# Side-chain replacements in a nanobody against a lipocalin-like protein

The target was a lipocalin-like domain-containing protein from Flavobacteriaceae.

Target sequence: MNKKILFFLFGIVLLGCAKNNPEEQLEHLTGYWEIDRVEITEDSVINYKVNATVDYIEFDGEEGFRKKVKPQFDGSYKTSEDIEEISAQIENDSLRLHYKTPFDEWTETVISAEEDKFSVLNRDGKIYHYTKFTSLLDENEEEK

Starting nanobody, numbered sequentially along the chain: EVQLVESGGGLVQAGGSLRLSCVASGITISSNIMAWYRQPPGNERDWVATILNNDEPYADSVKGRFTVSRDNAKNTLYLQMNSLEPEDTATYYCWDHDNKIWGQGTLVTVSS

Computed backbone of the complex, before any changes:
């Protein structure tokens, strides 16, 4: 009775844990992402319903990039020339994303990252929530 | 009962220092996203600083003067405020993002 109940409860707790470690977080970041909402305070949340652009993030090991893409009605993507280089580092048990462009450098800390969503603490103190972008023509969509 | 209680506010001369405390009860804050906000008289609540593990972003107006920290053994969040200016006069609030809980606030008045 006690061991079976304890193992069951322990198993449920482990499965219900939303927080994942930094190495697992990094594994989820490659993909197409759209902004879902930006949290400023409990009373001040900016919700996004329709996005003209989507973020494409790709990592090869700890080095990667982010760029804006524009999904098209035919399922294709138009890309911009603006690329943000990203270096991912685990610092004090947090996954930190170091962004670099010719004009700026900044850092974001990953709060959580799962297959279909992630969130980050930005240098402006706001929390940015992203959801996995899926095109309506995903089954017929060409690569990238 | 879950609550956050700020203390350490008061009247201080410009150039002085204060340390604010925010004691949590009913929850453990050691791994939470915690923040300080302030509300100047007659104005909206403004972000001051946030702490997530060792990531400590600050508002531009307080960078280099304020330091956020926490003591897990005391379940307490701190704001060390140095080189205070009259513009820092406000009610300071502790915020726990994970639990969506505000403290009651502590008043800081900086005289010129």
């Amino acid at each position: 009775m006690n061991k079976k109940i304890l193992f069951f409860l322990f198993g449920i707790v482990l499965l219900g844990c939303a927080k994942n470690n930094p190495e697992e977080q990094l594994e989820h970041l490659t993909g197409y992402w759209e902004i879902d909402r930006v949290e400023i305070t409990e009373d001040s949340v900016i919700n996004y319903k329709v996005n003209a652009t989507v973020d494409y993030i790709e990592f090869d090991g700890e080095e990667g990039f982010r760029k804006k893409v524009k999904p098209q009605f035919d399922g294709s993507y138009k890309t911009s020339e603006d690329i943000e280089e990203i270096s991912a580092q685990i610092e004090n048990d947090s996954l930190r994303l170091h962004y670099k462009t010719p004009f700026d450098e900044w850092t974001e800390t990953v709060i959580s990252a799962e297959e279909d969503k992630f969130s980050v603490l930005n240098r402006d103190g706001k929390i940015y929530h992203y959801t996995k972008f899926t095109s309506l023509l995903d089954e017929n969509e060409e690569e990238k | 009962e879950v609550q956050l209680v700020e203390s350490g506010g008061g009247l201080v001369q410009a150039g002085g220092s204060l340390r604010l405390s925010c004691v949590a009860s009913g929850i453990t804050i050691s791994s939470n996203i915690m923040a300080w906000y302030r509300q100047p008289p007659g104005n909206e609540r403004d972000w001051v600083a946030t702490i997530l593990n060792n990531d400590e972003p600050y508002a531009d107006s307080v960078k280099g003067r304020f330091t956020v920290s926490r003591d897990n053994a005391k379940n307490t969040l701190y704001l060390q405020m140095n080189s205070l200016e009259p513009e820092d006069t406000a009610t300071y609030y502790c915020w726990d993002h994970d639990n969506k809980i505000w403290g009651q606030g502590t008043l800081v008045t900086v005289s010129s």

All structures and binding outcomes here were predicted by computer, and none was measured.

## P to H at position 57, W to K at position 95, K to Y at position 100

For binding to the target, these replacements were predicted to be highly detrimental. In the parent (the best design so far), CDR2 residue P57 lay against target L121 and R123. In CDR3, W95 touched target E42 and K100 formed a salt bridge with target E39. The new design could not be placed reliably, so the cause remained unclear.

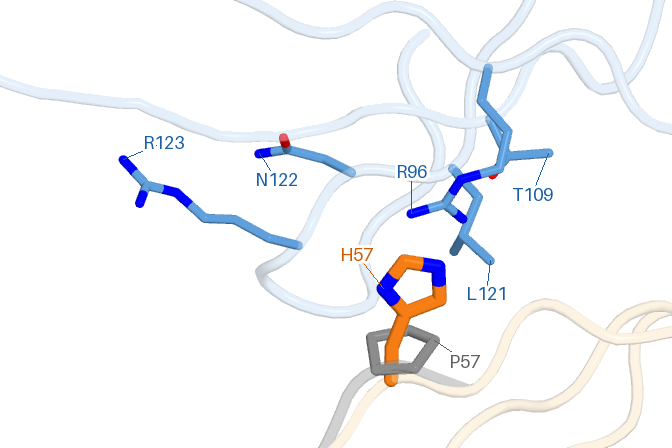
P to H at position 57, overlaid on the parent's pose near target L121 and R123, with the old side chain gray, the new one orange and target residues blue. These views use one predicted model apiece and draw its polar contacts as dashes; some don't hold up in repeat predictions, and the text doesn't count them.

## S to E at position 31, D to T at position 55, K to N at position 100

With these replacements in place, the binder plausibly bound less well in the model. T55 in CDR2 still reached target R96 and T109, but could not keep D55's salt bridge to R96. N100 lost the salt bridge to target E39, and E31 in CDR1 made no lasting contact. Losing the charge pairs may have contributed.

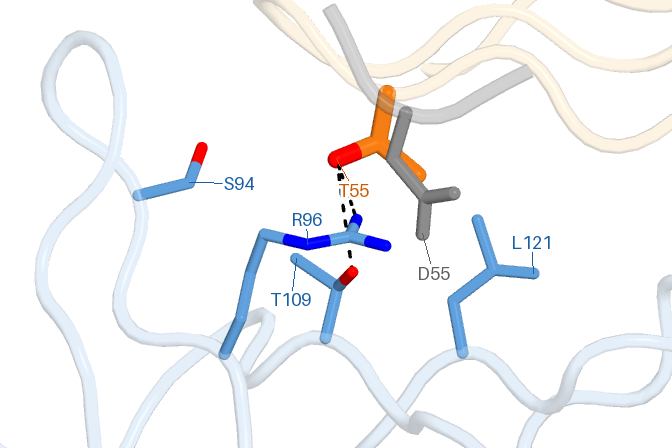
D to T at position 55, beside target R96 and T109.

## D to V at position 55, H to W at position 97

This pair rendered the binder stickier in the prediction, and the design became the parent. H97 in CDR3 had hydrogen-bonded to target E39 and touched I127. The larger W97 gave up that bond but spread across target E39, I40, T41 and I127. V55 traded its links to target R96 and T109 for contact with S94, while binder L52 gained target I111. Broader packing may have outweighed the lost polar bonds, though neither replacement was tested alone.

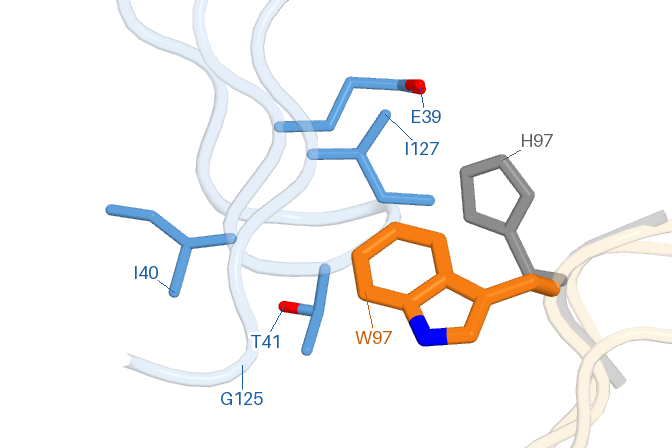
H to W at position 97, among target E39, I40, T41 and I127.

## I to Q at position 33, L to T at position 52, N to T at position 54

The computed effect on binding was severely detrimental, and no dependable pose emerged. In the parent, I33 in CDR1 met target I111, while in CDR2, L52 covered target T109, I111 and L121 and N54 touched target N92. Polar side chains at 33 and 52 probably suited this largely hydrophobic patch poorly.

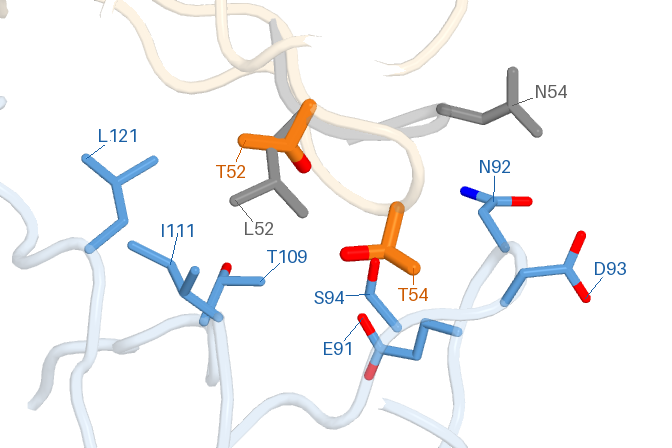
L to T at position 52 and N to T at position 54, overlaid on the parent's pose near target N92, T109, I111 and L121.

## W to H at position 95, W to R at position 97

With both CDR3 tryptophans replaced, the binder was expected to bind far worse. H95 kept target E42 but lost T41. R97 hydrogen-bonded to the backbone of target E39 and G125 and still touched I127, but no longer covered I40 and T41. The new bonds apparently could not make up for the broad aromatic surfaces.

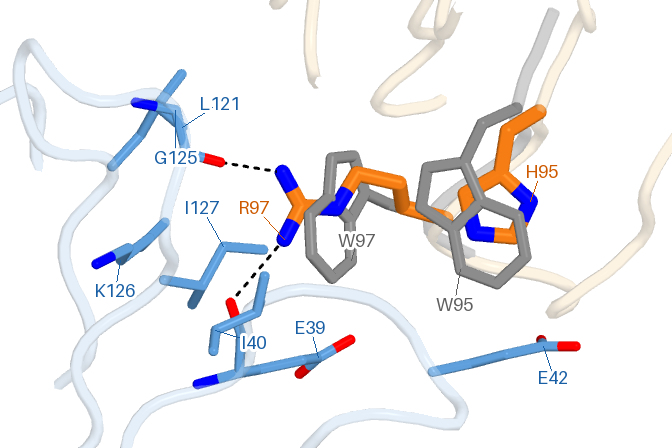
W to R at position 97 and W to H at position 95, near target E39, E42, G125 and I127.

## T to M at position 50, L to A at position 52, W to Y at position 95

These replacements made the modelled binder much less sticky, and its placement was uncertain. T50 and L52 in CDR2 had both rested against target L121. Alanine may have left a gap there, although the other two changes could also have mattered.

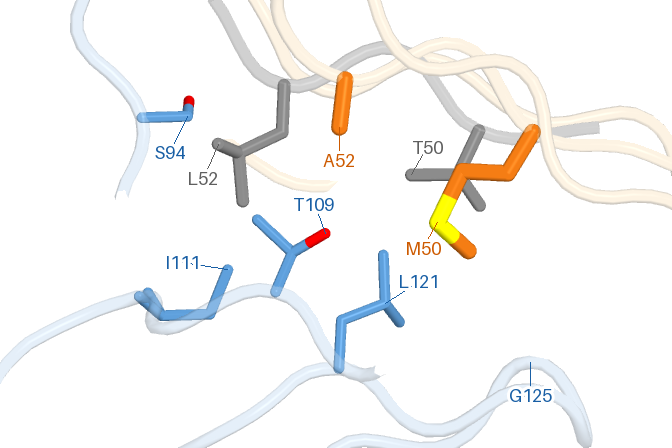
L to A at position 52 and T to M at position 50, near target T109, I111 and L121.

## L to P at position 52, V to T at position 55

For predicted binding, this CDR2 pair was very harmful and left no trustworthy pose. Proline restricts the backbone and lacks leucine's reach, so it may have disrupted the fit against target T109, I111 and L121.

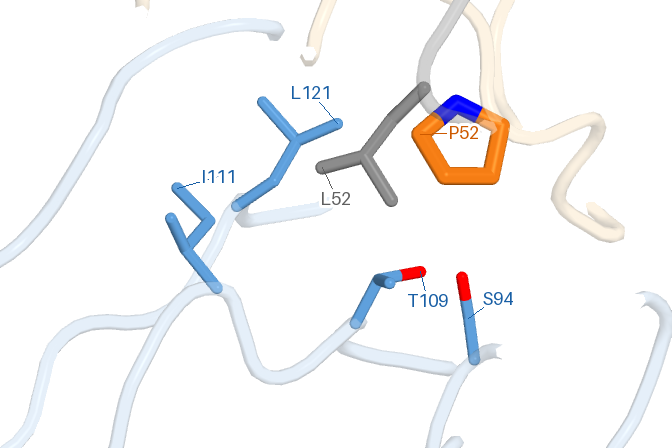
L to P at position 52, near target T109, I111 and L121.

## L to N at position 52, N to H at position 54, V to N at position 55

With these CDR2 replacements, computed binding was far weaker, and the binder could not be positioned with confidence. Asparagine is close to leucine in size, but its amide needs hydrogen-bond partners that target I111 and L121 side chains cannot supply.

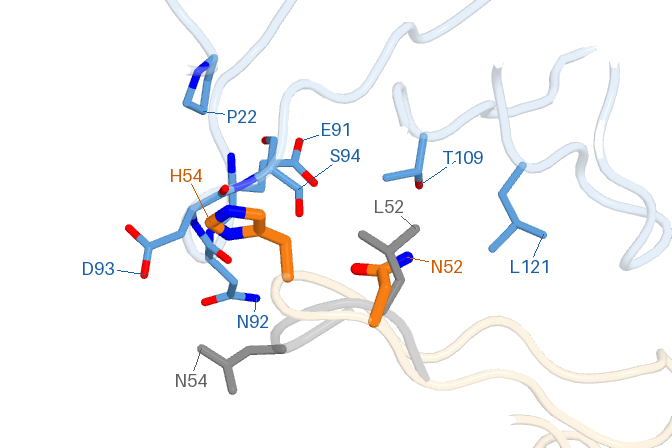
N to H at position 54 and L to N at position 52, overlaid on the parent's pose near target N92, T109 and L121.

## L to I at position 52, W to Y at position 97

This pair left the binder much less sticky in the model. I52 touched the same target residues as L52. Y97 retained target I127 and hydrogen-bonded to the G125 backbone, but lost E39, I40 and T41. That pointed toward the smaller ring as the problem, without clearing isoleucine's different branching.

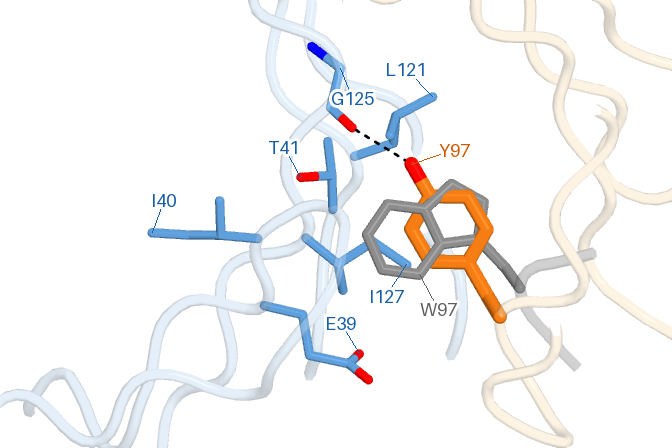
W to Y at position 97, near target E39, I40, T41, G125 and I127.

## T to D at position 28, N to G at position 54, P to V at position 57

These replacements were predicted to benefit binding, and the design became the parent. Position 28 in CDR1 stayed clear of the target. G54 only grazed target N92, and V57 met target R123 where proline had met L121. Binder N53 gained a hydrogen bond to the backbone of target D93, while W95 lost target T41. Adding glycine and removing proline may have let CDR2 settle more favorably.

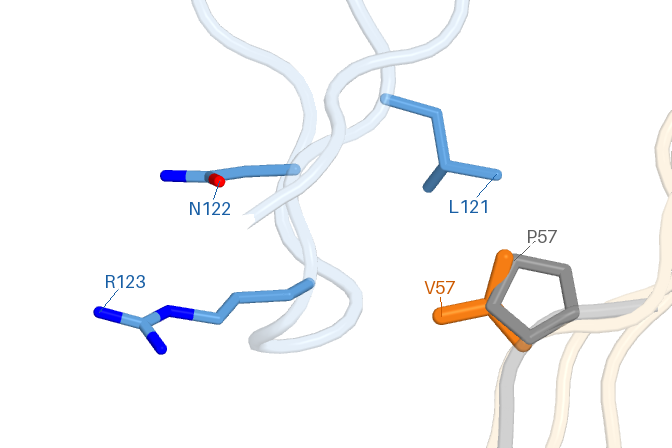
P to V at position 57, near target L121 and R123.

## V to Q at position 55, Y to S at position 58

With this CDR2 pair, the binder plausibly bound worse in the prediction. Like V55 in the current parent, Q55 lay against target R96, and it added hydrogen bonds to T109 and the E91 backbone. However, binder N53 lost its bond to target D93, which may have offset those gains. Position 58 only brushed target R123 in either form.

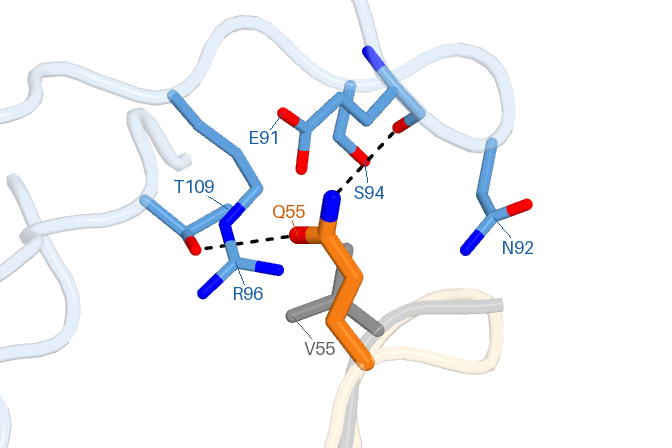
V to Q at position 55, near target E91, R96 and T109.

## S to W at position 31, G to N at position 54, Y to W at position 58

These replacements rendered the modelled binder about as sticky as before, so the parent stayed. N54 hydrogen-bonded to target D93 and the N92 backbone, whereas neither tryptophan found substantial contact. The added bonds brought no net gain, but suggested that glycine was not essential.

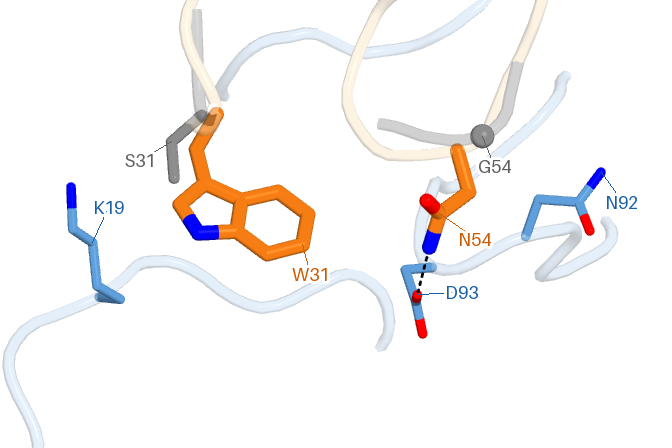
G to N at position 54 and S to W at position 31, with target K19, N92 and D93.

## I to T at position 33, T to I at position 50, V to I at position 55

For binding, this set was computed to be strongly detrimental. I50 added target G125 to its L121 contact, and I55 added target E91 and N92 to R96. T33, however, lost target I111. That hydrophobic contact may have mattered more than the additions, or the larger residues may have crowded CDR2.

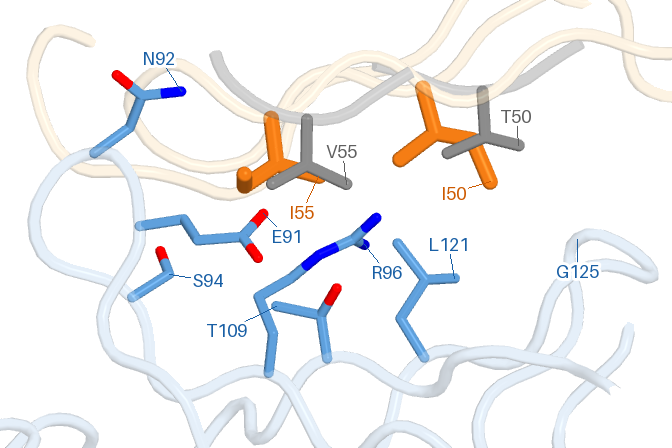
V to I at position 55 and T to I at position 50, near target E91, R96, L121 and G125.

## V to D at position 55, W to R at position 97

With these replacements, the binder was expected to bind less well. D55 scarcely reached target R96 and T109, so its original salt bridge did not return. R97 paired with target E39 but lost I40 and T41. Binder K100 lost its own bridge to E39, suggesting that the two positive side chains competed.

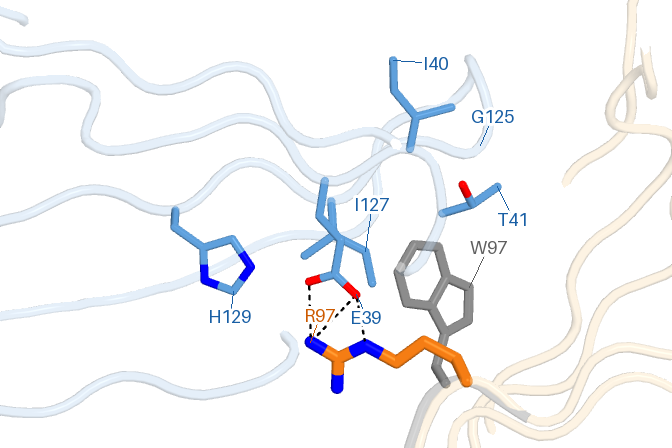
W to R at position 97, near target E39 and I127.

## V to T at position 55, V to P at position 57, K to R at position 100

This combination made the binder far less sticky in the model. T55 swapped contact with target R96 for a hydrogen bond to T109, P57 touched target L121 as well as R123, and R100 kept the E39 salt bridge. Binder N53 lost its bond to target D93, perhaps because proline stiffened the loop, but the contacts did not explain so large a drop.

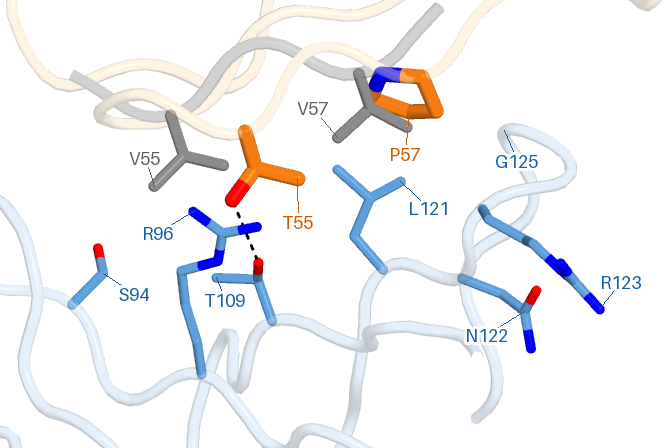
V to T at position 55 and V to P at position 57, near target R96, T109, L121 and R123.

## N to P at position 53, K to G at position 100

The predicted effect on binding was sharply detrimental. N53 in CDR2 had hydrogen-bonded to target S94 and the D93 backbone, which proline could not do, and G100 had no side chain to pair with target E39. Losing polar anchors in both loops was the likely cause.

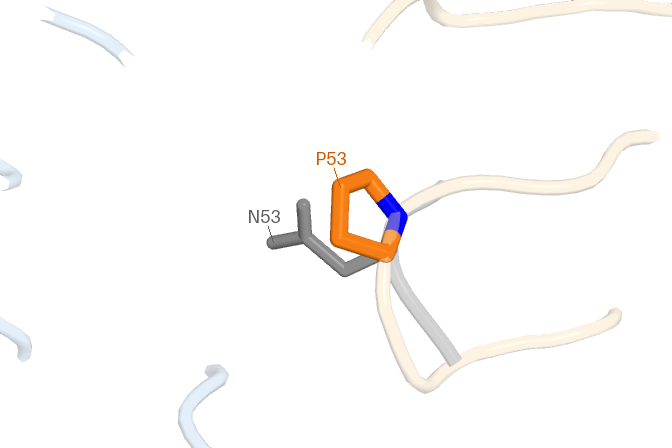
N to P at position 53, with the parent laid onto the new pose and no target residue near enough to show.

## N to D at position 32, E to K at position 56, D to N at position 98

With these replacements, one in each CDR, the binder plausibly bound better in the model, and the design became the parent. None of the positions held a persistent target contact before or after, although binder N53 gained packing against target D93. The contacts left the gain largely unexplained; a less negative charge may have suited the acidic target.

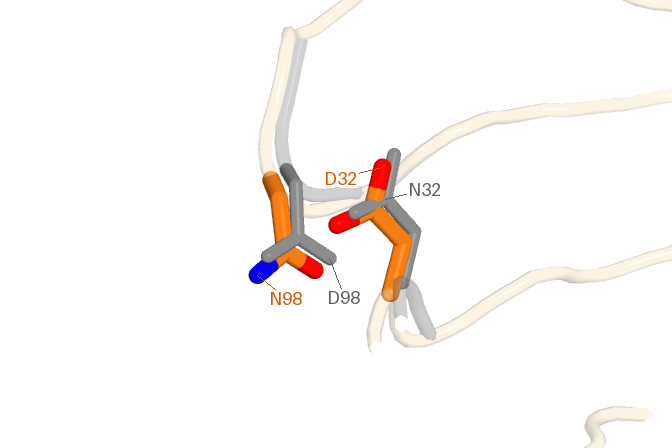
N to D at position 32 and D to N at position 98, with no target residue near enough to show.

## I to E at position 33, L to W at position 52, V to W at position 57

These replacements rendered the binder much less sticky by prediction, with no credible pose. In the parent, I33 met target I111, L52 met T109 and L121, and V57 met R123. A charge beside I111 and bulky rings in CDR2 may each have spoiled the fit.

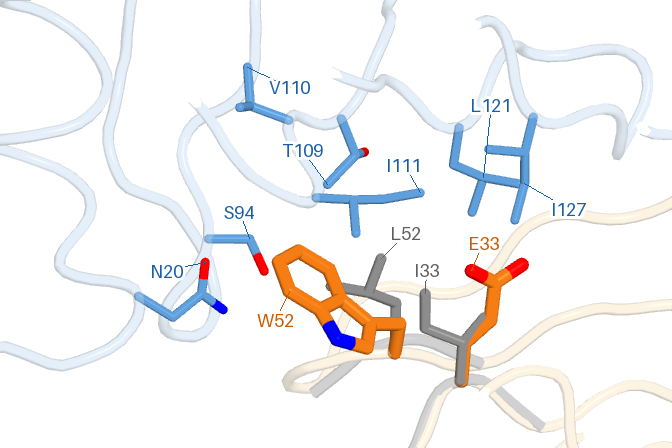
L to W at position 52 and I to E at position 33, overlaid on the parent's pose near target T109, I111 and L121.

## What the predictions favored

The best design carried D28, D32, G54, V55, K56, V57, W97 and N98. It had a confidently modelled interface and was predicted to bind far better than the starting nanobody.

Final sequence: EVQLVESGGGLVQAGGSLRLSCVASGIDISSDIMAWYRQPPGNERDWVATILNGVKVYADSVKGRFTVSRDNAKNTLYLQMNSLEPEDTATYYCWDWNNKIWGQGTLVTVSS

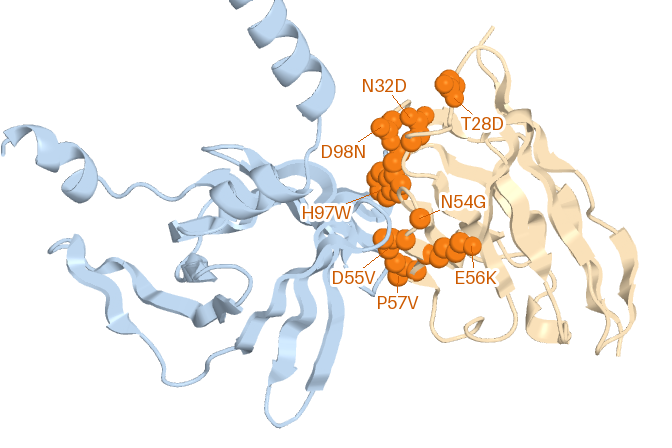
The final complex, with the target pale blue, the binder pale orange and side chains that differ from the start as orange spheres.

Replacements always came in groups, so preferences at single positions were inferences. The predictions favored aliphatic I33 and L52, alongside T50, against the target's T109, I111 and L121. They favored broad W97 across target E39, I40, T41 and I127, with W95 against E42. The preferred polar anchors were N53 at target D93 and S94, and K100 at E39. Compact valines at 55 and 57 suited target R96, T109 and R123, while position 54 accepted glycine or asparagine.

The framework also contributed, though it was never varied: binder Y37 bonded to the target I40 backbone, Y37 and W102 met T41, and W47 lay against D124 and G125.

The predictions argued against polar residues at 33, any tested substitute for L52 or W97, proline in CDR2, and giving up N53 or K100. Extra hydrogen bonds were no guarantee of better computed binding, especially when existing packing was lost.